# Designing a nanobody against glutaredoxin

The target was glutaredoxin from Rhodymeniophycidae.

Target sequence: MALSFVSTLGRLPLSPLGLGRSSARCAVRPRWFASSASIVDNAITENNVMVFSASYCPYCRQVKSLFNELDVDHTVWELDERADGDDIKGVLLEKTGQRTVPNVFIGGKHVGGCDDTMALYDGGKLLGMVNA

Starting nanobody, numbered sequentially along the chain: QVQLVESGGGVVQAGGSLRLSCAASGSIRRILGMAWYRQAPGNVRRLVAAIINYLPSINYEDSVRGRFTISRDNAENTVSLQMNSLKPEDTAIYYCNVKALLREGFRVEDSWGQGTQVTVSS

Co-folded model of the target and the binder:
């Protein structure tokens, strides 16, 4: 699609290598962030229970086991097994402030990690959130 | 709803043994956890031992570890507490607690037994 530049024929901006029409790169997110942000947003909105996980993580296993025991359908992305796993973790950190897995969303809302999910369950609120 | 039937309490001399049993029945899709609590006179009800399906290890109160053993019979939805080397401090009403996912309404019910008295004489 270099020819999408056809629409910019008279204004093909040469990306300056060096100091041409320089732009400050401070506070600019990497280019990969926009596509990874869309991927993460879609996962969260398209799955009522969305669990970002690592396959080796015992806390991730506890959360998955809880949902299985409750017969709650849930979607799991094992970030250590995905090529874009680190990009997804970066998006999640930006969206939620949480660096860690498990990272749980229910109904598009951020629940948090294992402790947060167990607190909702222990308080009798988890299934209500799932079924909302 | 879940019905609990407790048995096995009584009077025993110090150093003796008792086995408590609790059978759960009703419209149960899955037992999520089974536990024993106890309440001594003038005190709050406290956890003794629990088997919780999504946790890898059995949880025991420190004072009973090594003396009491909780076990579960999945075929009969029964939890038992084998109590060995009993002490007068173990005197209490023991309560069965069951959390169950119900067949109807996609709900978790937290059910309690009536309590069974355990008295350990010196």
């Amino acid at each position: 699609m270099a020819l999408s530049f056809v629409s910019t024929l008279g204004r093909l901006p040469l990306s300056p290598l060096g100091l041409g029409r320089s732009s400050a790169r401070c506070a600019v997110r990497p280019r990969w962030f926009a596509s990874s942000a869309s991927i993460v947003d879609n996962a969260i909105t398209e799955n009522n229970v969305m669990v970002f996980s690592a396959s080796y993580c015992p806390y991730c296993r506890q959360v998955k086991s809880l949902f299985n025991e409750l017969d709650v359908d849930h979607t799991v992305w094992e970030l250590d097994e995905r090529a874009d796993g680190d990009d997804i973790k970066g998006v999640l950190l930006e969206k939620t402030g949480q660096r860690t897995v498990p990272n749980v969303f229910i109904g598009g809302k951020h629940v948090g990690g294992c402790d947060d999910t167990m607190a909702l369950y222990d308080g009798g609120k988890l299934l209500g959130m799932v079924n909302a | 709803q879940v019905q609990l039937v407790e048995s096995g309490g009584g009077v025993v001399q110090a150093g003796g043994s008792l086995r408590l049993s609790c059978a759960a029945s009703g419209s149960i899709r899955r037992i999520l956890g089974m536990a024993w609590y106890r309440q001594a006179p003038g005190n709050v009800r406290r956890l003794v031992a629990a088997i919780i399906n999504y946790l890898p290890s059995i949880n025991y109160e420190d004072s009973v570890r090594g003396r009491f053993t909780i076990s579960r019979d999945n075929a009969e939805n029964t939890v038992s507490l084998q109590m060995n080397s009993l002490k007068p401090e173990d005197t209490a009403i023991y309560y069965c607690n069951v959390k169950a996912l119900l067949r109807e309404g996609f709900r978790v019910e937290d059910s309690w037994g009536q309590g069974t008295q355990v008295t350990v004489s010196s």

Every structure and effect that follows was predicted by a model, and however plausible, none has been checked by experiment.

## CDR3 and CDR1 around the target's Asp71

We began in the nanobody's CDR3 with Phe106Trp, which was expected to reduce affinity sharply. The original phenylalanine only grazed Asp71, Leu127 and Asn131 of the target, yet with tryptophan in its place the model could not settle on a convincing complex. Those light contacts hardly explain so large a loss, though the fused rings may have been too bulky to sit there. We stayed with the starting sequence as our working design.

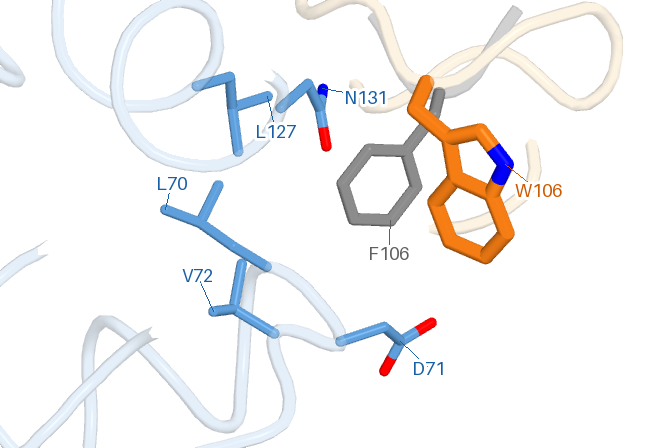
Phe106Trp laid onto the earlier pose near target Asp71, Leu127 and Asn131, with the old side chain in gray, the new one in orange and target residues in blue. In every panel, a dashed line is a polar contact in that particular model; some don't hold up in repeat predictions, and the text doesn't count them.

Next came Leu32Met in CDR1, and predicted binding was improved. Leucine had rested against the target's Glu69 and Leu70. Methionine kept that packing and also reached the target's Tyr121. It is longer than leucine, unbranched and flexible, which probably let it extend to the aromatic ring while remaining nonpolar. The gain came even though the nanobody's Asn53 lost its hydrogen bond to Glu69. Met32 entered the working design.

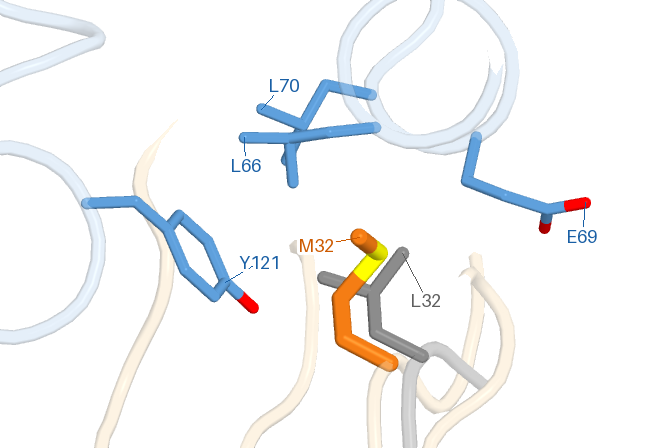
Leu32Met among target Leu66, Glu69, Leu70 and Tyr121.

With Arg29His, in the same loop, predicted affinity fell. Arginine had lain against Asp71, in a loop of the target, and formed a salt bridge with it. Histidine offered just a hydrogen bond to that aspartate. It is shorter and mostly uncharged at neutral pH, so the likely cost was the loss of a full positive charge beside the carboxylate. We kept Arg29.

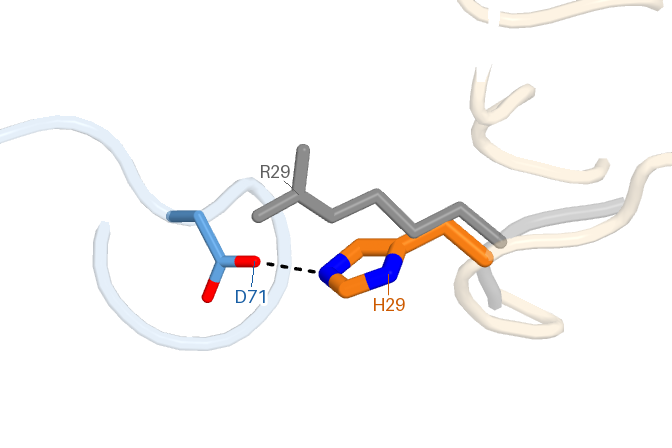
Arg29His beside target Asp71.

## CDR2 against the target's helices

Now to CDR2, where Tyr54Gln was computed to be highly unfavorable. The tyrosine had nestled against Ser65, Leu66, Met118 and Tyr121, a largely nonpolar patch on the target's helices. With glutamine, no reliable binding arrangement emerged. A small polar amide presumably could not cover that surface as a flat ring did, and the mutation was dropped.

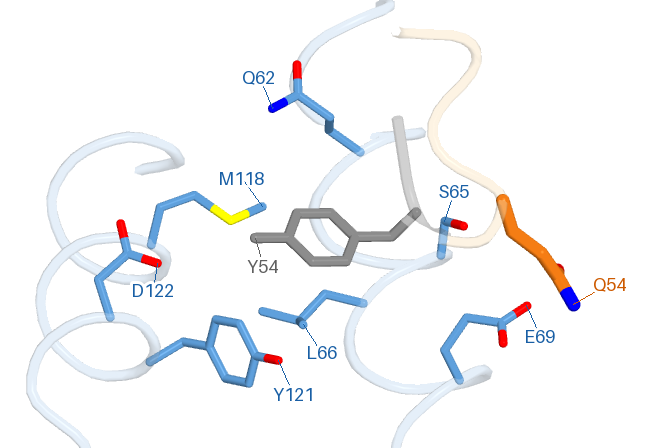
Tyr54Gln laid onto the earlier pose, with target Ser65, Leu66, Met118 and Tyr121.

For Tyr54Lys, predicted binding was much weaker. Again the model could not place the nanobody with any certainty. Lysine has a stretch of hydrocarbon, but it is narrow and ends in a charge that is costly to bury near the target's Leu66 and Met118. The acidic Glu69 and Asp122 of the target lay nearby, and apparently offered no rescue. The working design remained as it was.

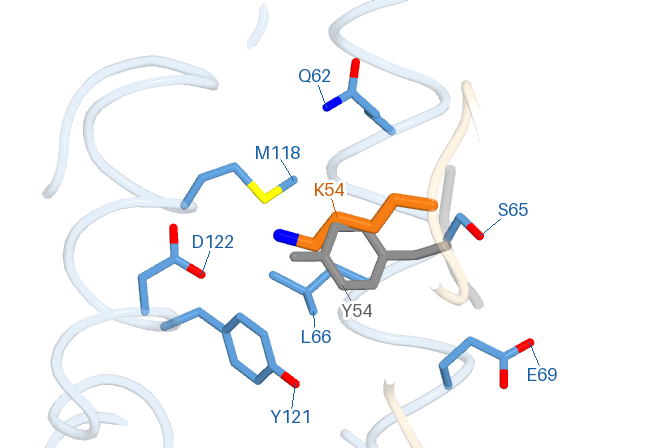
Tyr54Lys laid onto the earlier pose, with target Leu66, Glu69, Met118, Tyr121 and Asp122.

Tyr54Phe was expected to enhance affinity. Phenylalanine sat against the same Ser65, Leu66, Met118 and Tyr121 of the target, and the nanobody's Pro56 now leaned on target Gln62 as well. So what had the hydroxyl been doing? It had shown no hydrogen bond to the target, and removing it may have spared the cost of stripping water from a polar group while preserving the ring. We carried Phe54 forward alongside Met32.

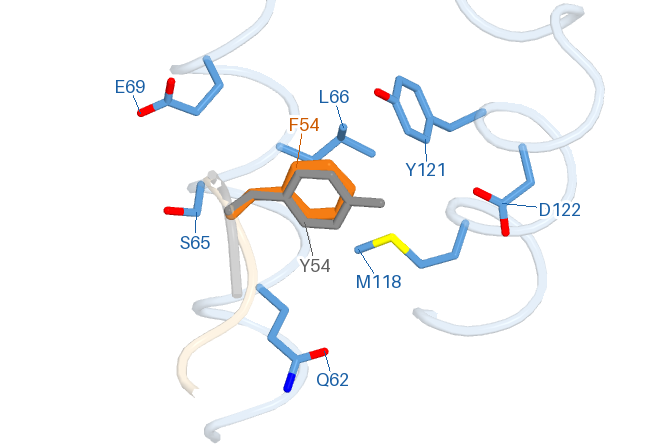
Tyr54Phe against target Ser65, Leu66, Met118 and Tyr121, with Gln62 nearby.

## CDR3 and CDR2 at the edges of the interface

The next design combined Phe106Met with Arg107Pro in CDR3, and predicted affinity fell steeply. In the working design, Phe106 now rested on the target's Asp71, while Arg107 just brushed its Leu127. The double mutant gave no trustworthy complex. Proline restricts the backbone and could have reshaped the loop, and methionine removed an aromatic ring, but this design alone could not tell us which mattered. Neither mutation was retained.

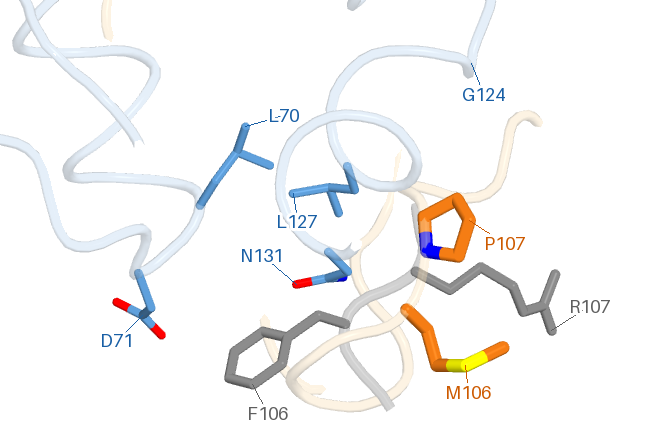
Phe106Met and Arg107Pro laid onto the earlier pose, near target Asp71, Leu127 and Asn131.

Phe106Trp then came up again, this time with Met32 and Phe54 in place, and was computed to be strongly unfavorable. Phenylalanine had been lying against the target's Asp71, whereas tryptophan once more left the model unsure how the proteins fitted together. The same result in two backgrounds suggested that the trouble lay with the size or shape of the indole itself. Phe106 stayed.

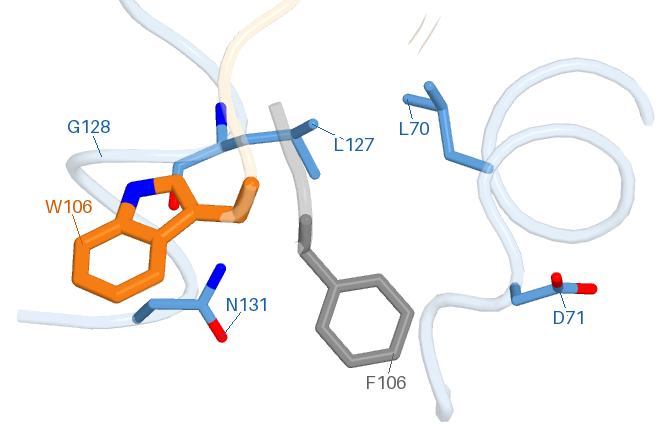
Phe106Trp near target Leu70, Asp71, Leu127 and Asn131.

Back in CDR2, predicted binding was greatly reduced by Pro56Tyr. Proline had been in contact with the target's Gln62. Tyrosine gave that up and merely skimmed the target's Lys89, as the nanobody moved into a different position. In the process, its Arg29 stopped packing against target Asp71, and its Asn53 against target Glu69. Proline may have been holding the loop in a shape that suited the helix, or the large ring may not have fitted. We kept the proline.

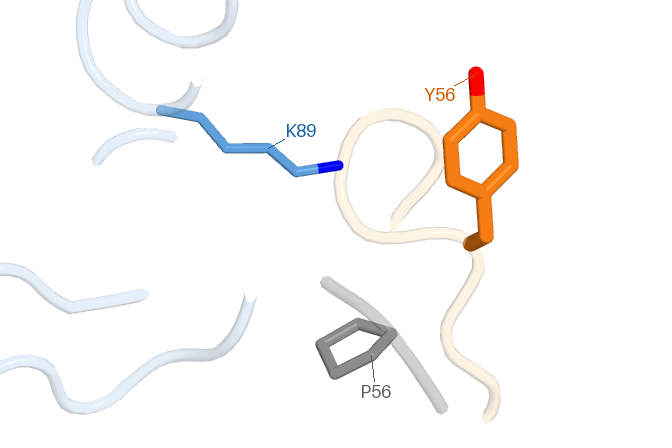
Pro56Tyr near target Lys89, with the earlier nanobody laid onto the new pose.

Phe106Tyr left predicted binding essentially unchanged. Where phenylalanine had packed against the target's Asp71, tyrosine hydrogen-bonded to the backbone of Leu70 and Asp71 and rested on Asn131. That sounds like progress, but a polar group has to give up bonds to water before it can bond to a protein, and here the exchange may have come out about even. The working design held on to phenylalanine.

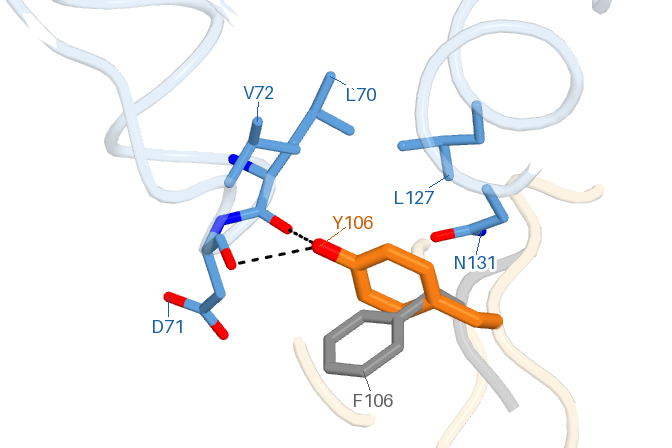
Phe106Tyr with target Leu70, Asp71 and Asn131.

Predicted binding was weaker with Leu55Tyr in CDR2. Leucine had touched the target's Gln62. Tyrosine spread over Pro58, Arg61 and Gln62, and its backbone formed a hydrogen bond with the target's Ser65. Over in CDR1, however, Arg29 lost both its packing and its salt bridge with target Asp71, and Arg30 no longer packed against target Glu69. The larger side chain seems to have gained local contact at the expense of more valuable interactions elsewhere, so it was not adopted.

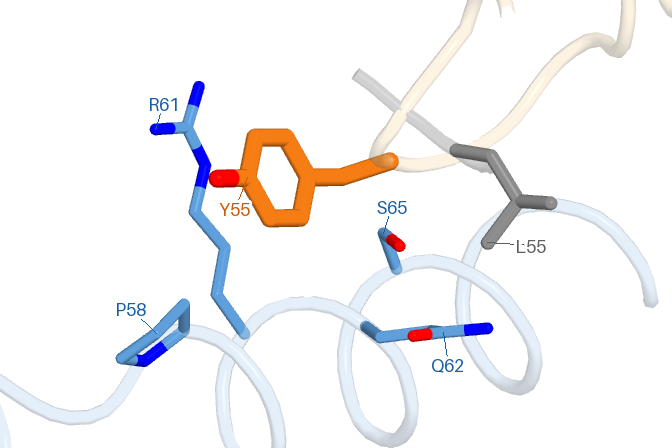
Leu55Tyr with target Pro58, Arg61, Gln62 and Ser65.

Glu104Asp, in CDR3, was computed to be favorable. Neither the glutamate nor the aspartate made any lasting contact with the target, so direct contacts did not explain the result. What did change was that the nanobody's Phe106 came to rest on target Asn131. Shortening the acidic side chain may have altered the loop's preferred shape, though that was only an inference. Asp104 joined the working design.

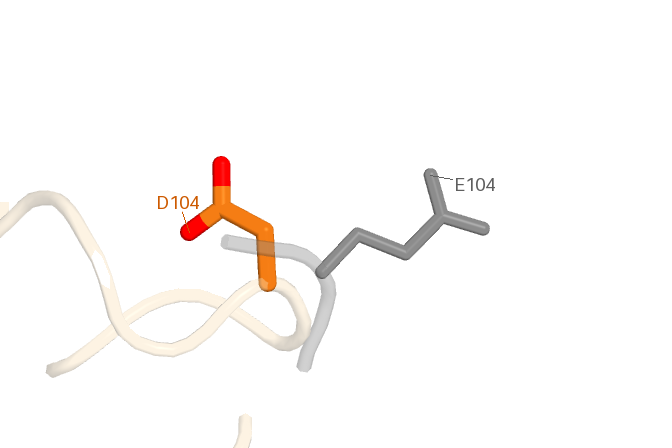
Glu104Asp, with no target residue close enough to be drawn.

One position along, Gly105Tyr was expected to reduce affinity substantially. Glycine had only lightly touched the target's Leu127, and tyrosine found no stable partner. The effects reached further, as the nanobody's Val108 came away from target Tyr121. Its Leu55 also traded packing on target Gln62 for packing on Arg61, and made backbone hydrogen bonds to Gln62 and Ser65. Glycine can adopt backbone angles that other residues resist, and CDR3 may have needed that freedom. Gly105 was retained.

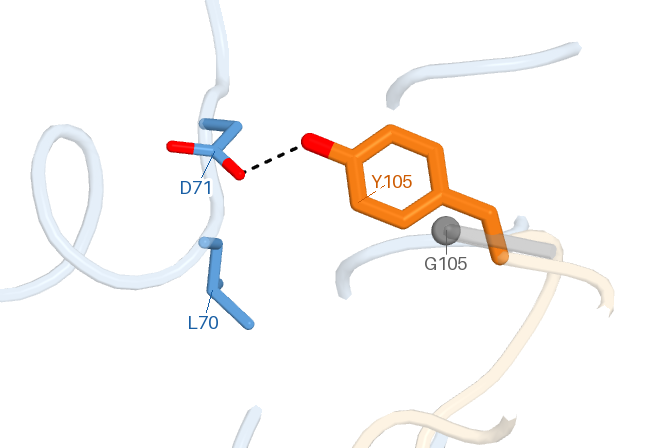
Gly105Tyr near target Leu70 and Asp71.

When Leu55Ile and Phe106Met were made together, predicted affinity rose. Isoleucine sat against the target's Gln62 just as leucine had, and methionine took over phenylalanine's contact with the target's Asn131. The new interaction appeared elsewhere, a hydrogen bond from the nanobody's Lys99 to the backbone of target Asp122. Small changes in shape may have let the surfaces settle better, but neither mutation could be credited alone. Both went into the working design.

Notice that methionine was acceptable at position 106 here. That made Arg107Pro the likelier cause of trouble in the earlier pair, although the surrounding sequence had also changed.

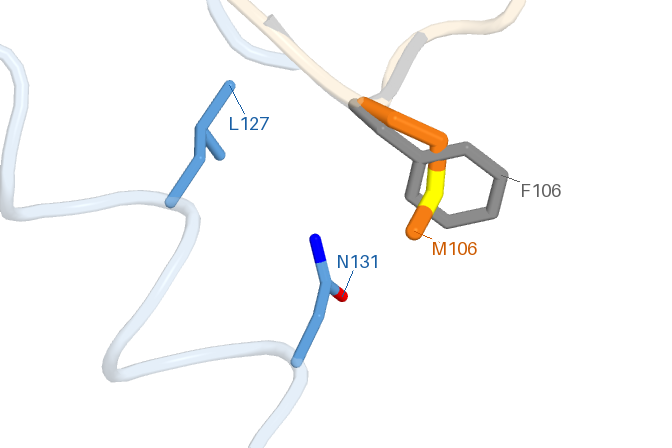
Phe106Met beside target Leu127 and Asn131.

## CDR2 and CDR1 around the target's Glu69

Asn53Leu in CDR2 was computed to be very unfavorable. By this stage the asparagine had regained its hydrogen bond to the target's Glu69, and it also packed against that residue. With leucine, the model found no dependable complex. Leucine is similar in size but cannot donate a side-chain hydrogen bond, and it probably left a charged carboxylate pressed against a nonpolar group. Asn53 stayed in place.

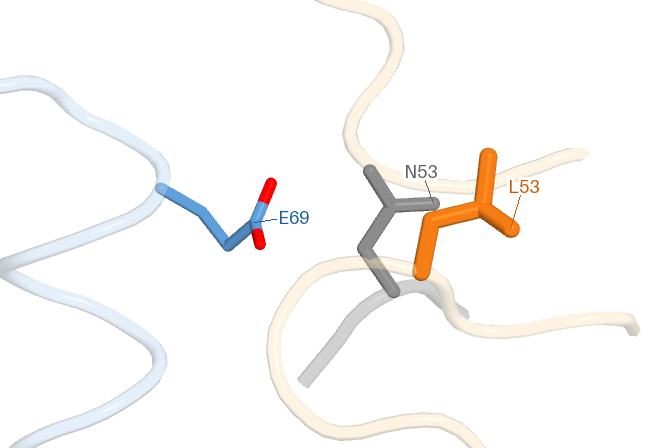
Asn53Leu laid onto the earlier pose beside target Glu69.

With Phe54Arg, predicted binding was far weaker. The phenyl ring had covered the target's Ser65, Leu66, Met118 and Tyr121, and its replacement left the nanobody without a credible binding position. Arginine has a flat end group, but that group is charged and strongly hydrated. Taken with glutamine and lysine, the result suggested that this patch called for a nonpolar ring. We kept Phe54.

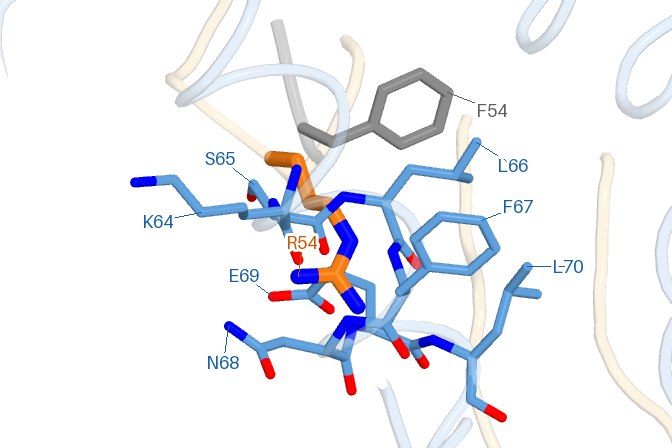
Phe54Arg laid onto the earlier pose, near target Ser65, Leu66 and Glu69.

Met32Tyr was then paired with Phe54Tyr, and predicted affinity dropped markedly. Methionine had fitted against the target's Glu69, Leu70 and Tyr121, with phenylalanine on the adjoining patch that shared Tyr121. The version with both tyrosines produced no convincing complex. Tyr54 had been tolerated earlier, if less favored than phenylalanine, which cast suspicion on a rigid, bulky ring at position 32. That mutation was never tested alone, however, and the rings might also have crowded each other. Both mutations were discarded.

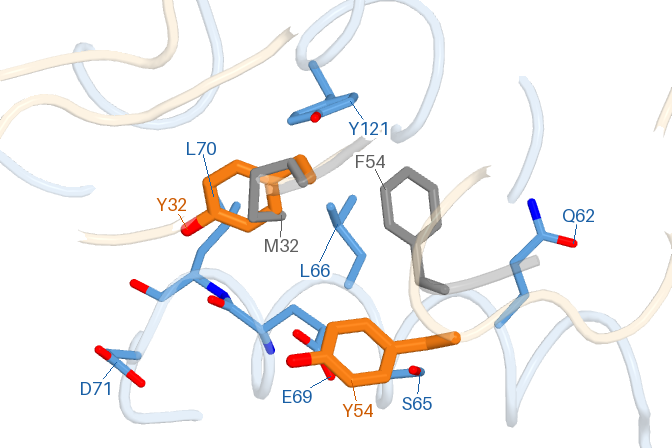
Met32Tyr and Phe54Tyr laid onto the earlier pose, with target Ser65, Leu66, Glu69, Leu70 and Tyr121.

## The interface as a whole

The best design overall carried Leu32Met, Tyr54Phe, Leu55Ile, Glu104Asp and Phe106Met. Its predicted binding was much stronger than that of the starting nanobody, and the model was confident about its interface.

Final sequence: QVQLVESGGGVVQAGGSLRLSCAASGSIRRIMGMAWYRQAPGNVRRLVAAIINFIPSINYEDSVRGRFTISRDNAENTVSLQMNSLKPEDTAIYYCNVKALLRDGMRVEDSWGQGTQVTVSS

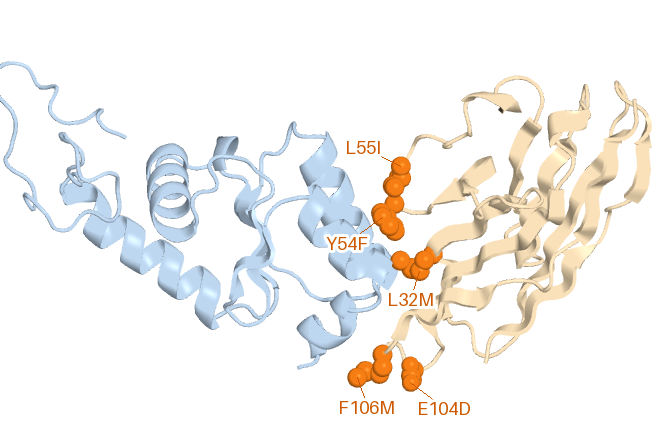
The whole final complex, with the target in pale blue, the nanobody in pale orange and the side chains that differ from the start as orange spheres.

So what did this target want from a binder? At the center, the predictions favored nonpolar side chains of the right shape. Phenylalanine at nanobody position 54 covered the target's Ser65, Leu66, Met118 and Tyr121, and a flexible methionine at 32 spanned its Glu69, Leu70 and Tyr121. The nanobody's Leu101 and Val108 added packing on target Leu70 and Tyr121 respectively, although neither was varied.

Beside that core, the predictions favored polar partners for the target's acidic residues. The nanobody's Arg29 and Arg30 formed salt bridges with Asp71, while Arg30 and Asn53 engaged Glu69. Its Lys99, also never varied, lay against target Tyr121 and bonded to the backbone of Asp122. At the edges, the preferred nanobody residues were modest in size: isoleucine at 55 against target Gln62, methionine at 106 against target Asn131, and proline at 56, aspartate at 104 and glycine at 105, probably for loop shape.

The predictions argued against glutamine or a positive charge at nanobody position 54, and against replacing Arg29 with histidine or Asn53 with leucine. They also disfavored tyrosine at 55, 56 or 105 and tryptophan at 106, and less certainly tyrosine at 32 and proline at 107. Above all, they favored small changes that preserved both the nonpolar core and the pairing with the target's Glu69 and Asp71.